Side-chain replacements in a minibinder against a Reinekea response regulator

The binder covered a helix and neighbouring loops of a probable two-component response regulator from Reinekea, a surface where leucine, phenylalanine and proline side chains lay among charged and polar ones. All structures were computed, and every outcome reflects a prediction about the interface rather than a measured affinity.

Target sequence: MTAIEYAHIALVEDDQSLATLTSDFLTREGYRVTHYAEGASALKHIPEAKPDCVLLDIMLPGLDGIELCRQLRSRYSGPVIFLTAKGEALDEILGLEVGGDAYLAKPIEPRRLLAHLRAQLRRTATPTTTETESTSVFRIDEQRECIYLNDDPLSLSNPEYRLLQLLLGSEQRVINRDDIMLAVRGIEHDGISRTVDILISDLRKKLPDADWIKTIRGKGYLWEGPQ

Starting binder sequence: GMREPARETLQLLAQLLAGEEIPEEEIERRIEVIERVIEREAPSDRAMLRRIKTLVEQVKEYANNFESEGVEIRPEFYEALRRIEEILARQ

In silico complex, binder last:
């Protein structure tokens, strides 16, 4: 059995009938599910329960799911998958500001839900030790979409992973903002005018030295860190 | 008081999809209530109509998955789904 068997999923969904359908489906697939009908209950219990992944409906009554994720992130660092309304303008703030890891538009196709869950659980699983002969400070595991710094996994969101991957592969050339947005575009859900600068700022905070990424005014960003 | 037809629609379809045995008379009654509220309110509340259509599509995604995995779904589910879709199509 794999390391992700019986993974614990927290489902934040206010409609009891939909929550039952989703929970029954995930339980049949081998997951353990805890349902929270209200944002306040989720905020109180998720950090202590430490689920392996959170499925979070953005359109909760009372406390919207974006604000819920922001508050949750101070005490929970695991994957968060947003369940979003198709084409809603609020999607623009989900990926870069609040730390969501993936987004699924409703109506949710169950096979796509499973694919995202499996991908997120692979990213957080402790990898089997792999011997490397590289002298590189960084190691990229493309299968798990994870980057290691001196053999320690970096706690990156998916956009941050893609950005760092791009920077490490840039061969010390300046990469403009348009090229950065294009490289991370595969995780955006449409015409969001998020600035690359916020993503760079968040990535800098997760590196040992913020100066490994230099701002080249009017041109873009330059990797000046190790390999 | 006024019922929420989206919630009532989802509850009925989800219960039937989960295999709950609901007497045919109760199914008929619940669909008739749903129909009456939709017909009364859809002309002035198009957002309500869109919400119900979205929920029905979500239930259909789970039903399609059950079918693809060989899970038997009660005939009452398909009949209720068909009737609700007909009600929505008339709006």
């Amino acid at each position: 059995m794999t390391a992700i068997e019986y993974a614990h999923i927290a489902l934040v969904e206010d409609d009891q009938s939909l929550a039952t359908l989703t929970s029954d489906f995930l339980t049949r697939e081998g997951y353990r599910v805890t349902h929270y009908a209200e944002g306040a209950s989720a905020l109180k219990h998720i950090p202590e329960a430490k689920p392996d992944c959170v499925l979070l409906d953005i359109m909760l009554p009372g406390l919207d799911g974006i604000e819920l994720c922001r508050q949750l992130r101070s005490r929970y660092s695991g994957p968060v998958i947003f369940l979003t309304a198709k084409g809603e303008a609020l999607d623009e703030i989900l990926g870069l500001e609040v730390g969501g890891d993936a987004y699924l538009a409703k109506p949710i196709e169950p096979r796509r839900l499973l694919a995202h869950l499996r991908a997120q659980l692979r990213r957080t699983a402790t990898p089997t030790t792999t011997e490397t002969e590289s002298t590189s400070v960084f190691r990229i595991d493309e299968q798990r979409e994870c980057i290691y710094l001196n053999d320690d996994p970096l706690s990156l969101s998916n956009p941050e992973y893609r950005l760092l991957q791009l920077l490490l592969g840039s061969e010390q050339r300046v990469i403009n903002r348009d090229d950065i947005m294009l490289a991370v575009r595969g995780i955006e859900h449409d015409g969001i005018s998020r600035t690359v600068d916020i993503l760079i700022s968040d990535l800098r905070k997760k590196l040992p030295d913020a100066d490994w990424i230099k701002t080249i005014r009017g041109k873009g960003y330059l990797w000046e860190g190790p390999q | 008081g006024m019922r929420e037809p989206a919630r009532e629609t989802l509850q009925l379809l989800a219960q039937l999809l989960a295999g709950e045995e609901i007497p045919e008379e109760e199914i008929e009654r619940r669909i008739e209530v749903i129909e009456r509220v939709i017909e009364r309110e859809a002309p002035s509340d198009r957002a309500m109509l869109r919400r119900i259509k979205t929920l029905v599509e979500q239930v259909k995604e789970y039903a399609n998955n059950f079918e693809s995995e060989g899970v038997e779904i009660r005939p009452e589910f398909y009949e209720a789904l068909r009737r609700i879709e007909e009600i929505l199509a008339r709006q």

The 91-residue minibinder met this surface with its first and third helices. Each variant was built on and compared with the template, the best design up to that point. Replacements always refer to binder residues.

Tyr62Phe removed the hydroxyl from a third-helix tyrosine that hydrogen-bonded to target Thr22 and lay against Phe25 and Pro110. Predicted binding was reduced. The variant could not be placed reliably on the target, suggesting that the hydroxyl helped fix the binder's position.

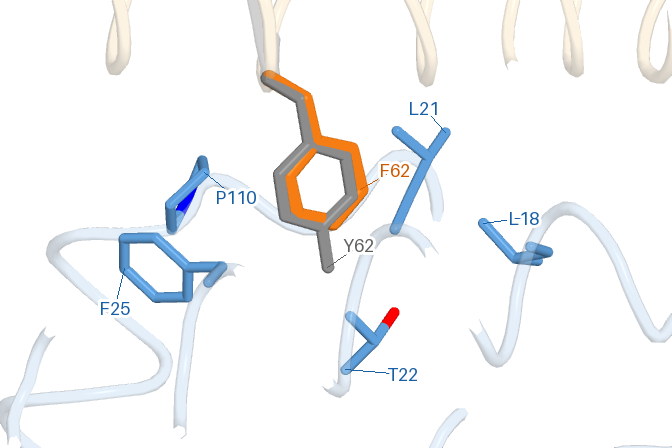
Tyr62Phe overlaid on the template pose near target Thr22, Phe25 and Pro110, with the old side chain gray, the new one orange and target residues blue. Each close-up shows one of several predicted models, with close polar atoms joined by dashes; the text follows the consensus of the predictions, so the two can differ.

Pro75Glu changed a fourth-helix residue that had no consistent contact with the target. The variant ranked lower. Its binding mode was uncertain, and direct contacts did not explain the loss.

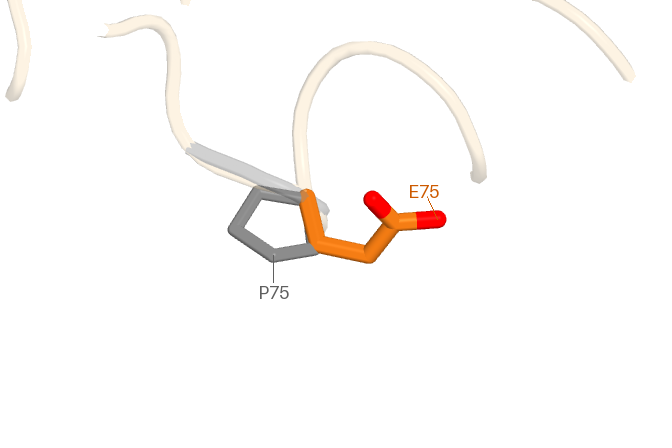
Pro75Glu overlaid on the template pose, with no target residue near enough to show.

Asn65Tyr enlarged a third-helix residue that rested against target Phe25 and Pro110. Predicted affinity rose sharply, and the variant became the template. The tyrosine kept those contacts, reached target Arg111 and Leu114, and hydrogen-bonded to Glu29. Its ring probably covered the nonpolar patch more fully while carrying a hydroxyl out to the charged rim.

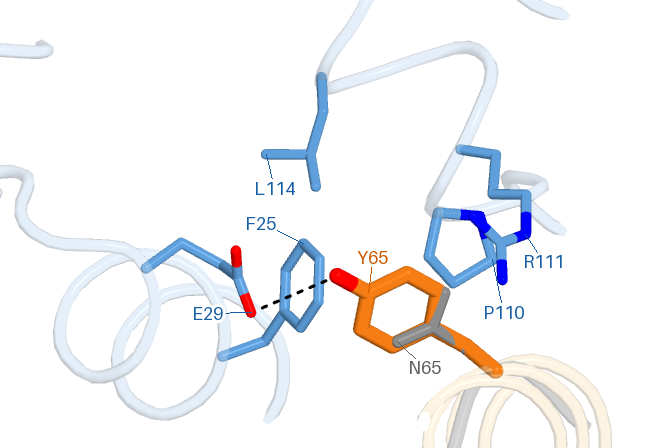
Asn65Tyr in the variant's pose, with target Phe25, Glu29, Pro110, Arg111 and Leu114.

Gln58Tyr replaced a third-helix glutamine that touched target Leu18, Leu21, Pro107 and Ile108 and hydrogen-bonded to the Ile108 backbone. This variant ranked far worse. The tyrosine retained most of the packing and reached target Lys106, but the backbone hydrogen bond was gone. Added bulk apparently could not substitute for a well-placed amide.

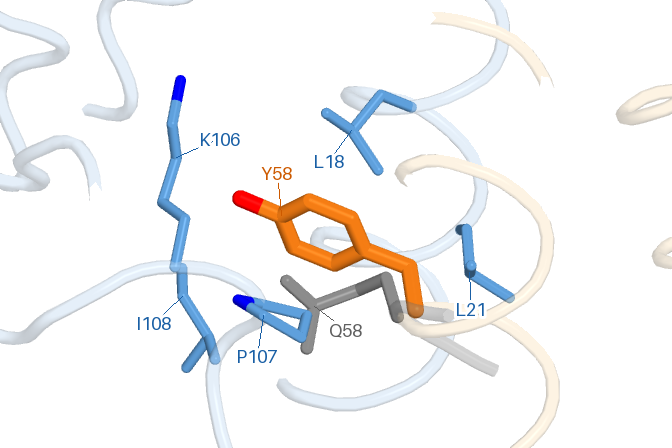
Gln58Tyr among target Leu18, Leu21, Lys106, Pro107 and Ile108.

Glu20Arg + Glu57Asp + Tyr65Leu altered a loop residue without a regular target partner, a third-helix glutamate against target Pro107, and the recently added tyrosine. Predicted binding was greatly reduced. No dependable pose emerged. Losing the ring and hydroxyl at position 65 was a plausible cause, although that replacement was not tested alone.

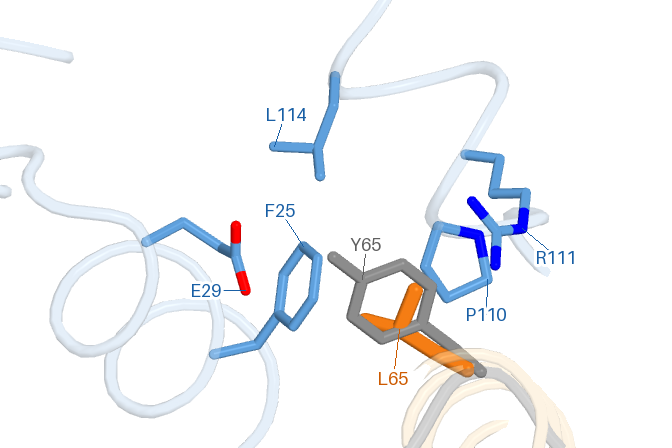
Tyr65Leu overlaid on the template pose near target Phe25, Glu29 and Pro110.

Ala6Arg + Gln11Arg + Ala18Arg placed arginines along the first helix. Of the old residues, only Ala18 reached the target, grazing Arg28. The variant ranked higher and was carried forward. In a shifted pose, binder Arg18 lay against target Thr20 and Leu21 and formed a salt bridge with Asp24. Binder Arg11 brushed target Ser17, binder Arg6 stayed free, and the existing binder Arg7 paired with target Asp14 and Asp15. Positive charge seemed to suit this acidic stretch, but no single replacement could be credited.

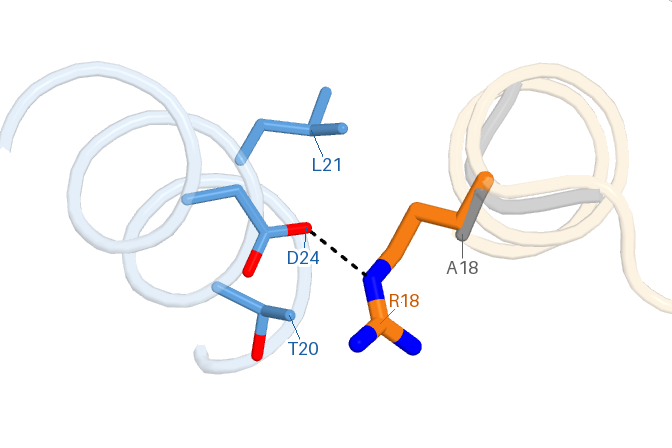
Ala18Arg in the variant's pose, with target Thr20, Leu21 and Asp24.

Arg11His exchanged the arginine that lightly touched target Ser17. Predicted binding was essentially unchanged, so the template kept arginine. The histidine hydrogen-bonded to Ser17, perhaps with little net gain because exposed hydrogen bonds compete with water.

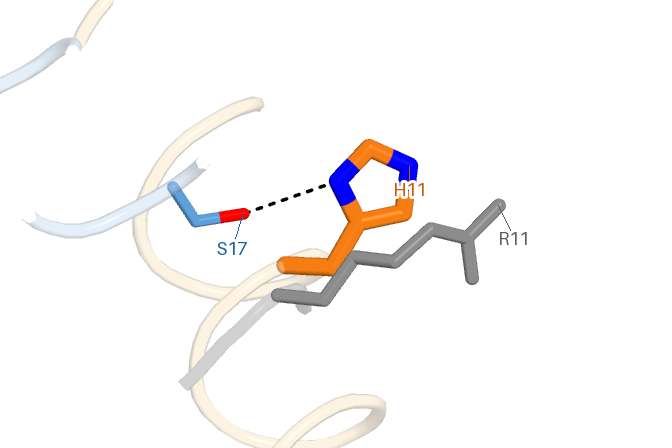
Arg11His beside target Ser17.

Phe66Trp enlarged a third-helix ring that contacted target Asp24, Phe25 and Arg28. Predicted binding improved, making this the new template. The tryptophan stayed against Asp24 and Arg28 but left Phe25, and binder Arg7 lost its salt bridges. The broader ring may have covered target Arg28 better, though the contacts alone did not account for the gain.

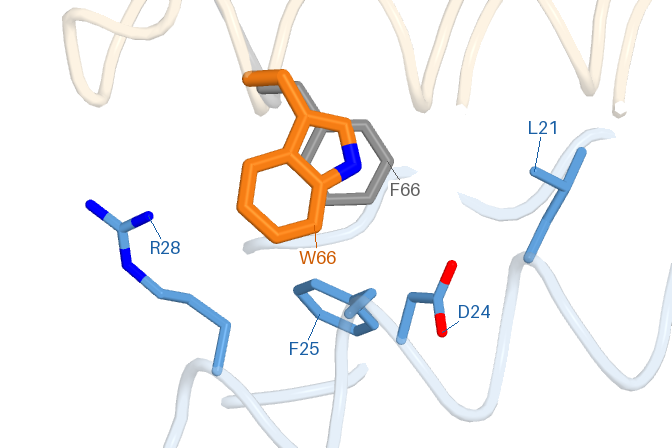
Phe66Trp with target Leu21, Asp24, Phe25 and Arg28.

Arg7Ala + Arg11Leu + Glu69Thr removed first-helix arginines that skimmed target Asp15 and Ser17, along with a third-helix glutamate that paired with target Arg28 close to the like-charged Glu29. Predicted affinity fell steeply. Binder Ala7 grazed target Ser17, binder Leu11 and Thr69 found no lasting partners, and the first helix lost packing against target Thr20 and Leu21 as the pose moved. The removed charges may together have helped orient the binder.

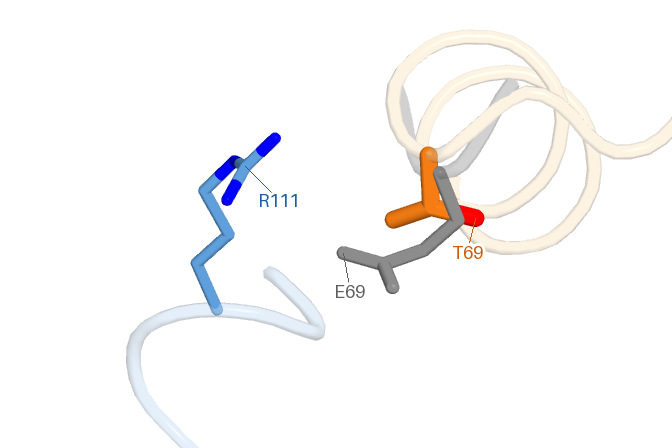
Glu69Thr in the variant's pose, with target Arg111.

Leu10Trp + Leu55Phe + Trp66Gln changed both binding helices. Leu10 had contacted target Asp15, Ser17 and Leu18, Leu55 had just reached target Leu18, and Trp66 had covered target Asp24 and Arg28. The combination ranked worse. Binder Trp10 kept only Ser17, Phe55 met target Ser17, Leu18 and Leu21, and Gln66 hydrogen-bonded to target Arg28. The pose shifted, and new third-helix packing apparently failed to offset the losses elsewhere.

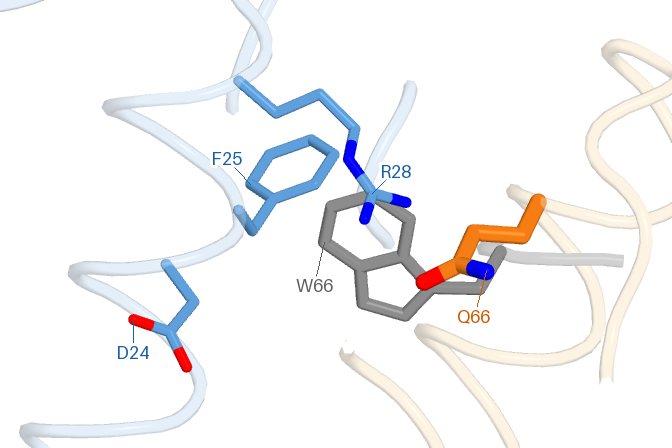
Trp66Gln from the combined variant, with target Asp24, Phe25 and Arg28.

Leu10Asn put a polar side chain in place of the first-helix leucine against target Asp15, Ser17 and Leu18. A large fall in predicted affinity followed. The asparagine retained only Ser17, and binder Ala14 and Arg18 lost contact with target Leu21 in a displaced pose. Leucine's nonpolar shape probably helped seat the first helix.

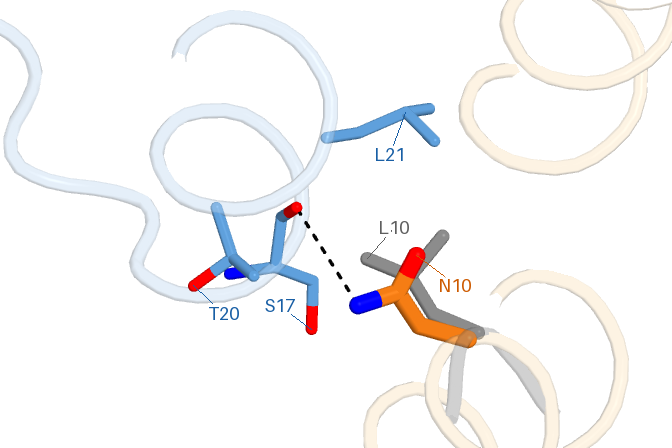
Leu10Asn in the variant's pose, with target Ser17, Thr20 and Leu21.

Trp66Gln, on its own, removed the ring lying over target Asp24 and Arg28. The variant ranked far lower. Glutamine again hydrogen-bonded to Arg28, while binder Arg18 lost its salt bridge to target Asp24. An aromatic face thus seemed more useful here than a hydrogen bond. The milder loss alongside Leu10Trp + Leu55Phe suggested that this pair had partly compensated.

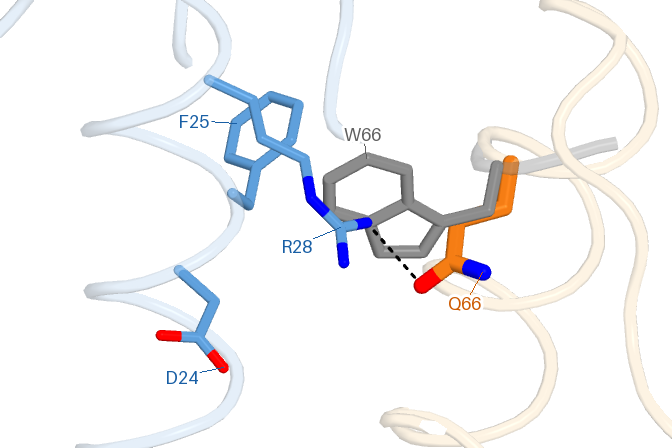
Trp66Gln alone, with target Asp24, Phe25 and Arg28.

Arg11Asn + Gln58Tyr + Ser68Gln changed the arginine near target Ser17, the glutamine bonded to the target Ile108 backbone, and a third-helix serine hydrogen-bonded to target Arg111. Predicted binding was strongly reduced. Binder Asn11 made no regular contact, Gln68 preserved the bond to target Arg111, and Tyr58 again packed without the backbone hydrogen bond. Given its earlier result alone, Gln58Tyr was the likeliest cause.

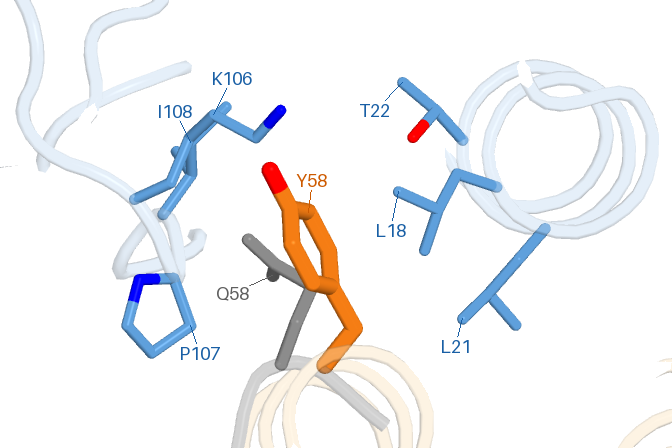
Gln58Tyr with target Leu18, Leu21, Thr22, Lys106, Pro107 and Ile108.

Glu20Lys + Pro43Lys + Trp66Phe altered loop and second-helix residues outside the interface and shrank the ring against target Asp24 and Arg28. The variant ranked about level with the template, which was retained. Neither lysine engaged the target, the phenylalanine regained target Phe25, and binder Glu69 lost its salt bridge to Arg28. Phenylalanine therefore appeared workable at position 66. Tryptophan had ranked higher in the direct comparison, and the contacts did not explain why that difference vanished here.

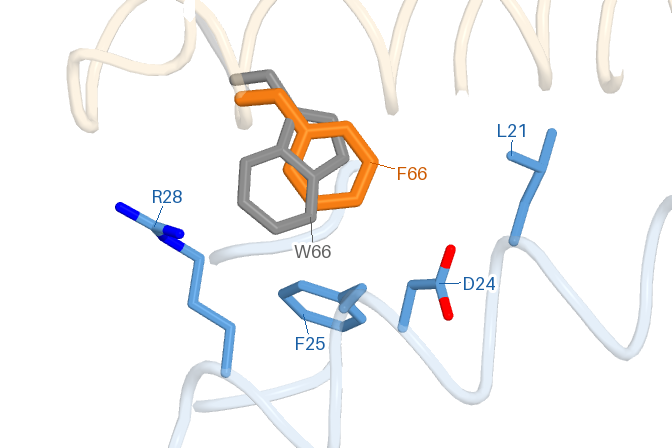
Trp66Phe with target Leu21, Asp24, Phe25 and Arg28.

Tyr62Phe was repeated in the current template, where the tyrosine touched target Leu21, Thr22, Phe25 and Pro110 and hydrogen-bonded to Thr22. Predicted affinity fell sharply. The phenylalanine kept the same neighbours without the hydrogen bond, and the binder shifted at the expense of first-helix contacts. Losses in both backgrounds pointed to the hydroxyl as an anchor.

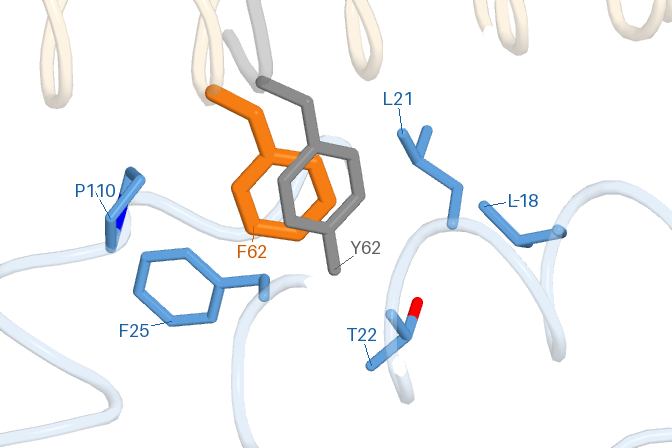
Tyr62Phe among target Leu18, Leu21, Thr22, Phe25 and Pro110.

Ser68Tyr put a large ring in place of the serine hydrogen-bonded to target Arg111. Predicted binding was about the same, and the serine stayed. The tyrosine made only glancing contact with target Arg111 and Arg185, implying that the hydrogen bond at this edge contributed little.

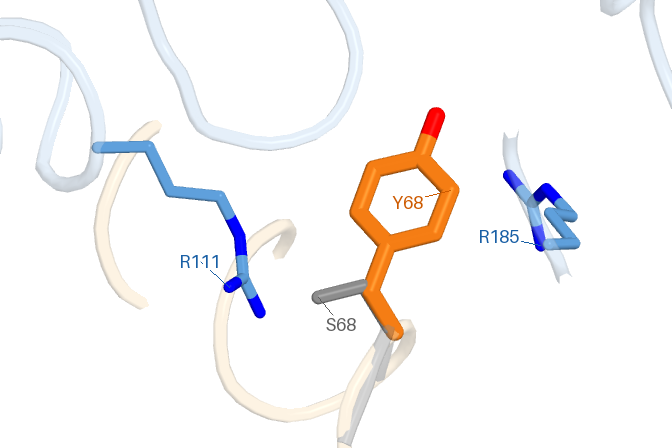
Ser68Tyr in the variant's pose, with target Arg111 and Arg185.

Ala14Ser + Arg18Glu + Glu69Asp changed a first-helix alanine against target Leu21 and the residues forming salt bridges with target Asp24 and Arg28. The variant ranked much worse. None of the new side chains held a contact, and in the altered pose binder Tyr65 lost its hydrogen bond to target Glu29. New salt bridges from binder Arg51 to target Asp14 and Asp15 did not make up the difference. Repulsion between binder Glu18 and target Asp24 may have contributed, but the replacements were not separated.

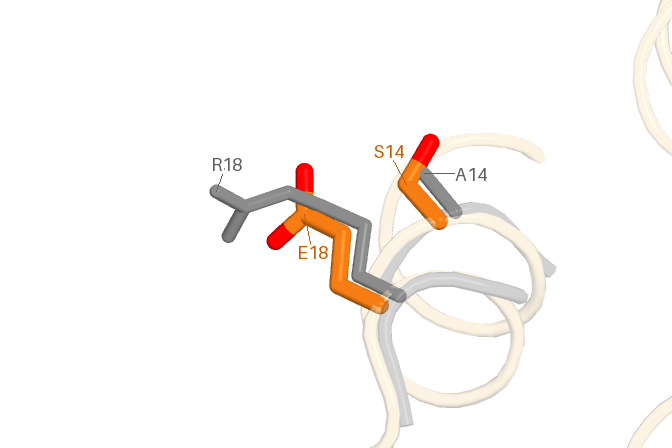
Arg18Glu and Ala14Ser in the variant's pose, with no target residue near enough to show.

The best design carried Ala6Arg + Gln11Arg + Ala18Arg + Asn65Tyr + Phe66Trp. It ranked far higher than the starting binder, and its interface was predicted with confidence.

Final binder sequence: GMREPRRETLRLLAQLLRGEEIPEEEIERRIEVIERVIEREAPSDRAMLRRIKTLVEQVKEYANYWESEGVEIRPEFYEALRRIEEILARQ

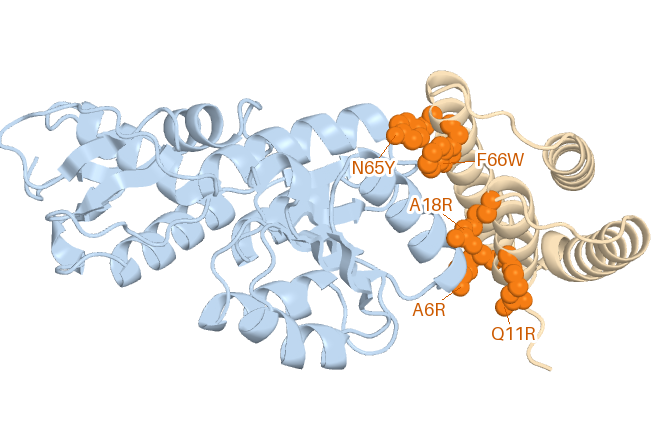
The final complex, with the target pale blue, the binder pale orange and side chains that differ from the start as orange spheres.

Overall, the predictions favored a third helix that combined packing with specific hydrogen bonds: glutamine at binder position 58 for the target Ile108 backbone, tyrosine at 62 for target Thr22, and tyrosine at 65 to cover target Phe25 and Pro110 while reaching Glu29. At position 66 they preferred an aromatic ring against target Asp24 and Arg28, with tryptophan ahead when compared directly. On the first helix they favored leucine at 10. Evidence from combined replacements also supported alanine at 14 against target Leu21, arginine at 18 opposite target Asp24 and, on the third helix, glutamate at 69 opposite target Arg28. Binder positions 11 and 68 tolerated some variation. The predictions argued against removing the hydroxyl at 62, trading the amide at 58 for a bulky ring, or placing polar amides at 10 or 66.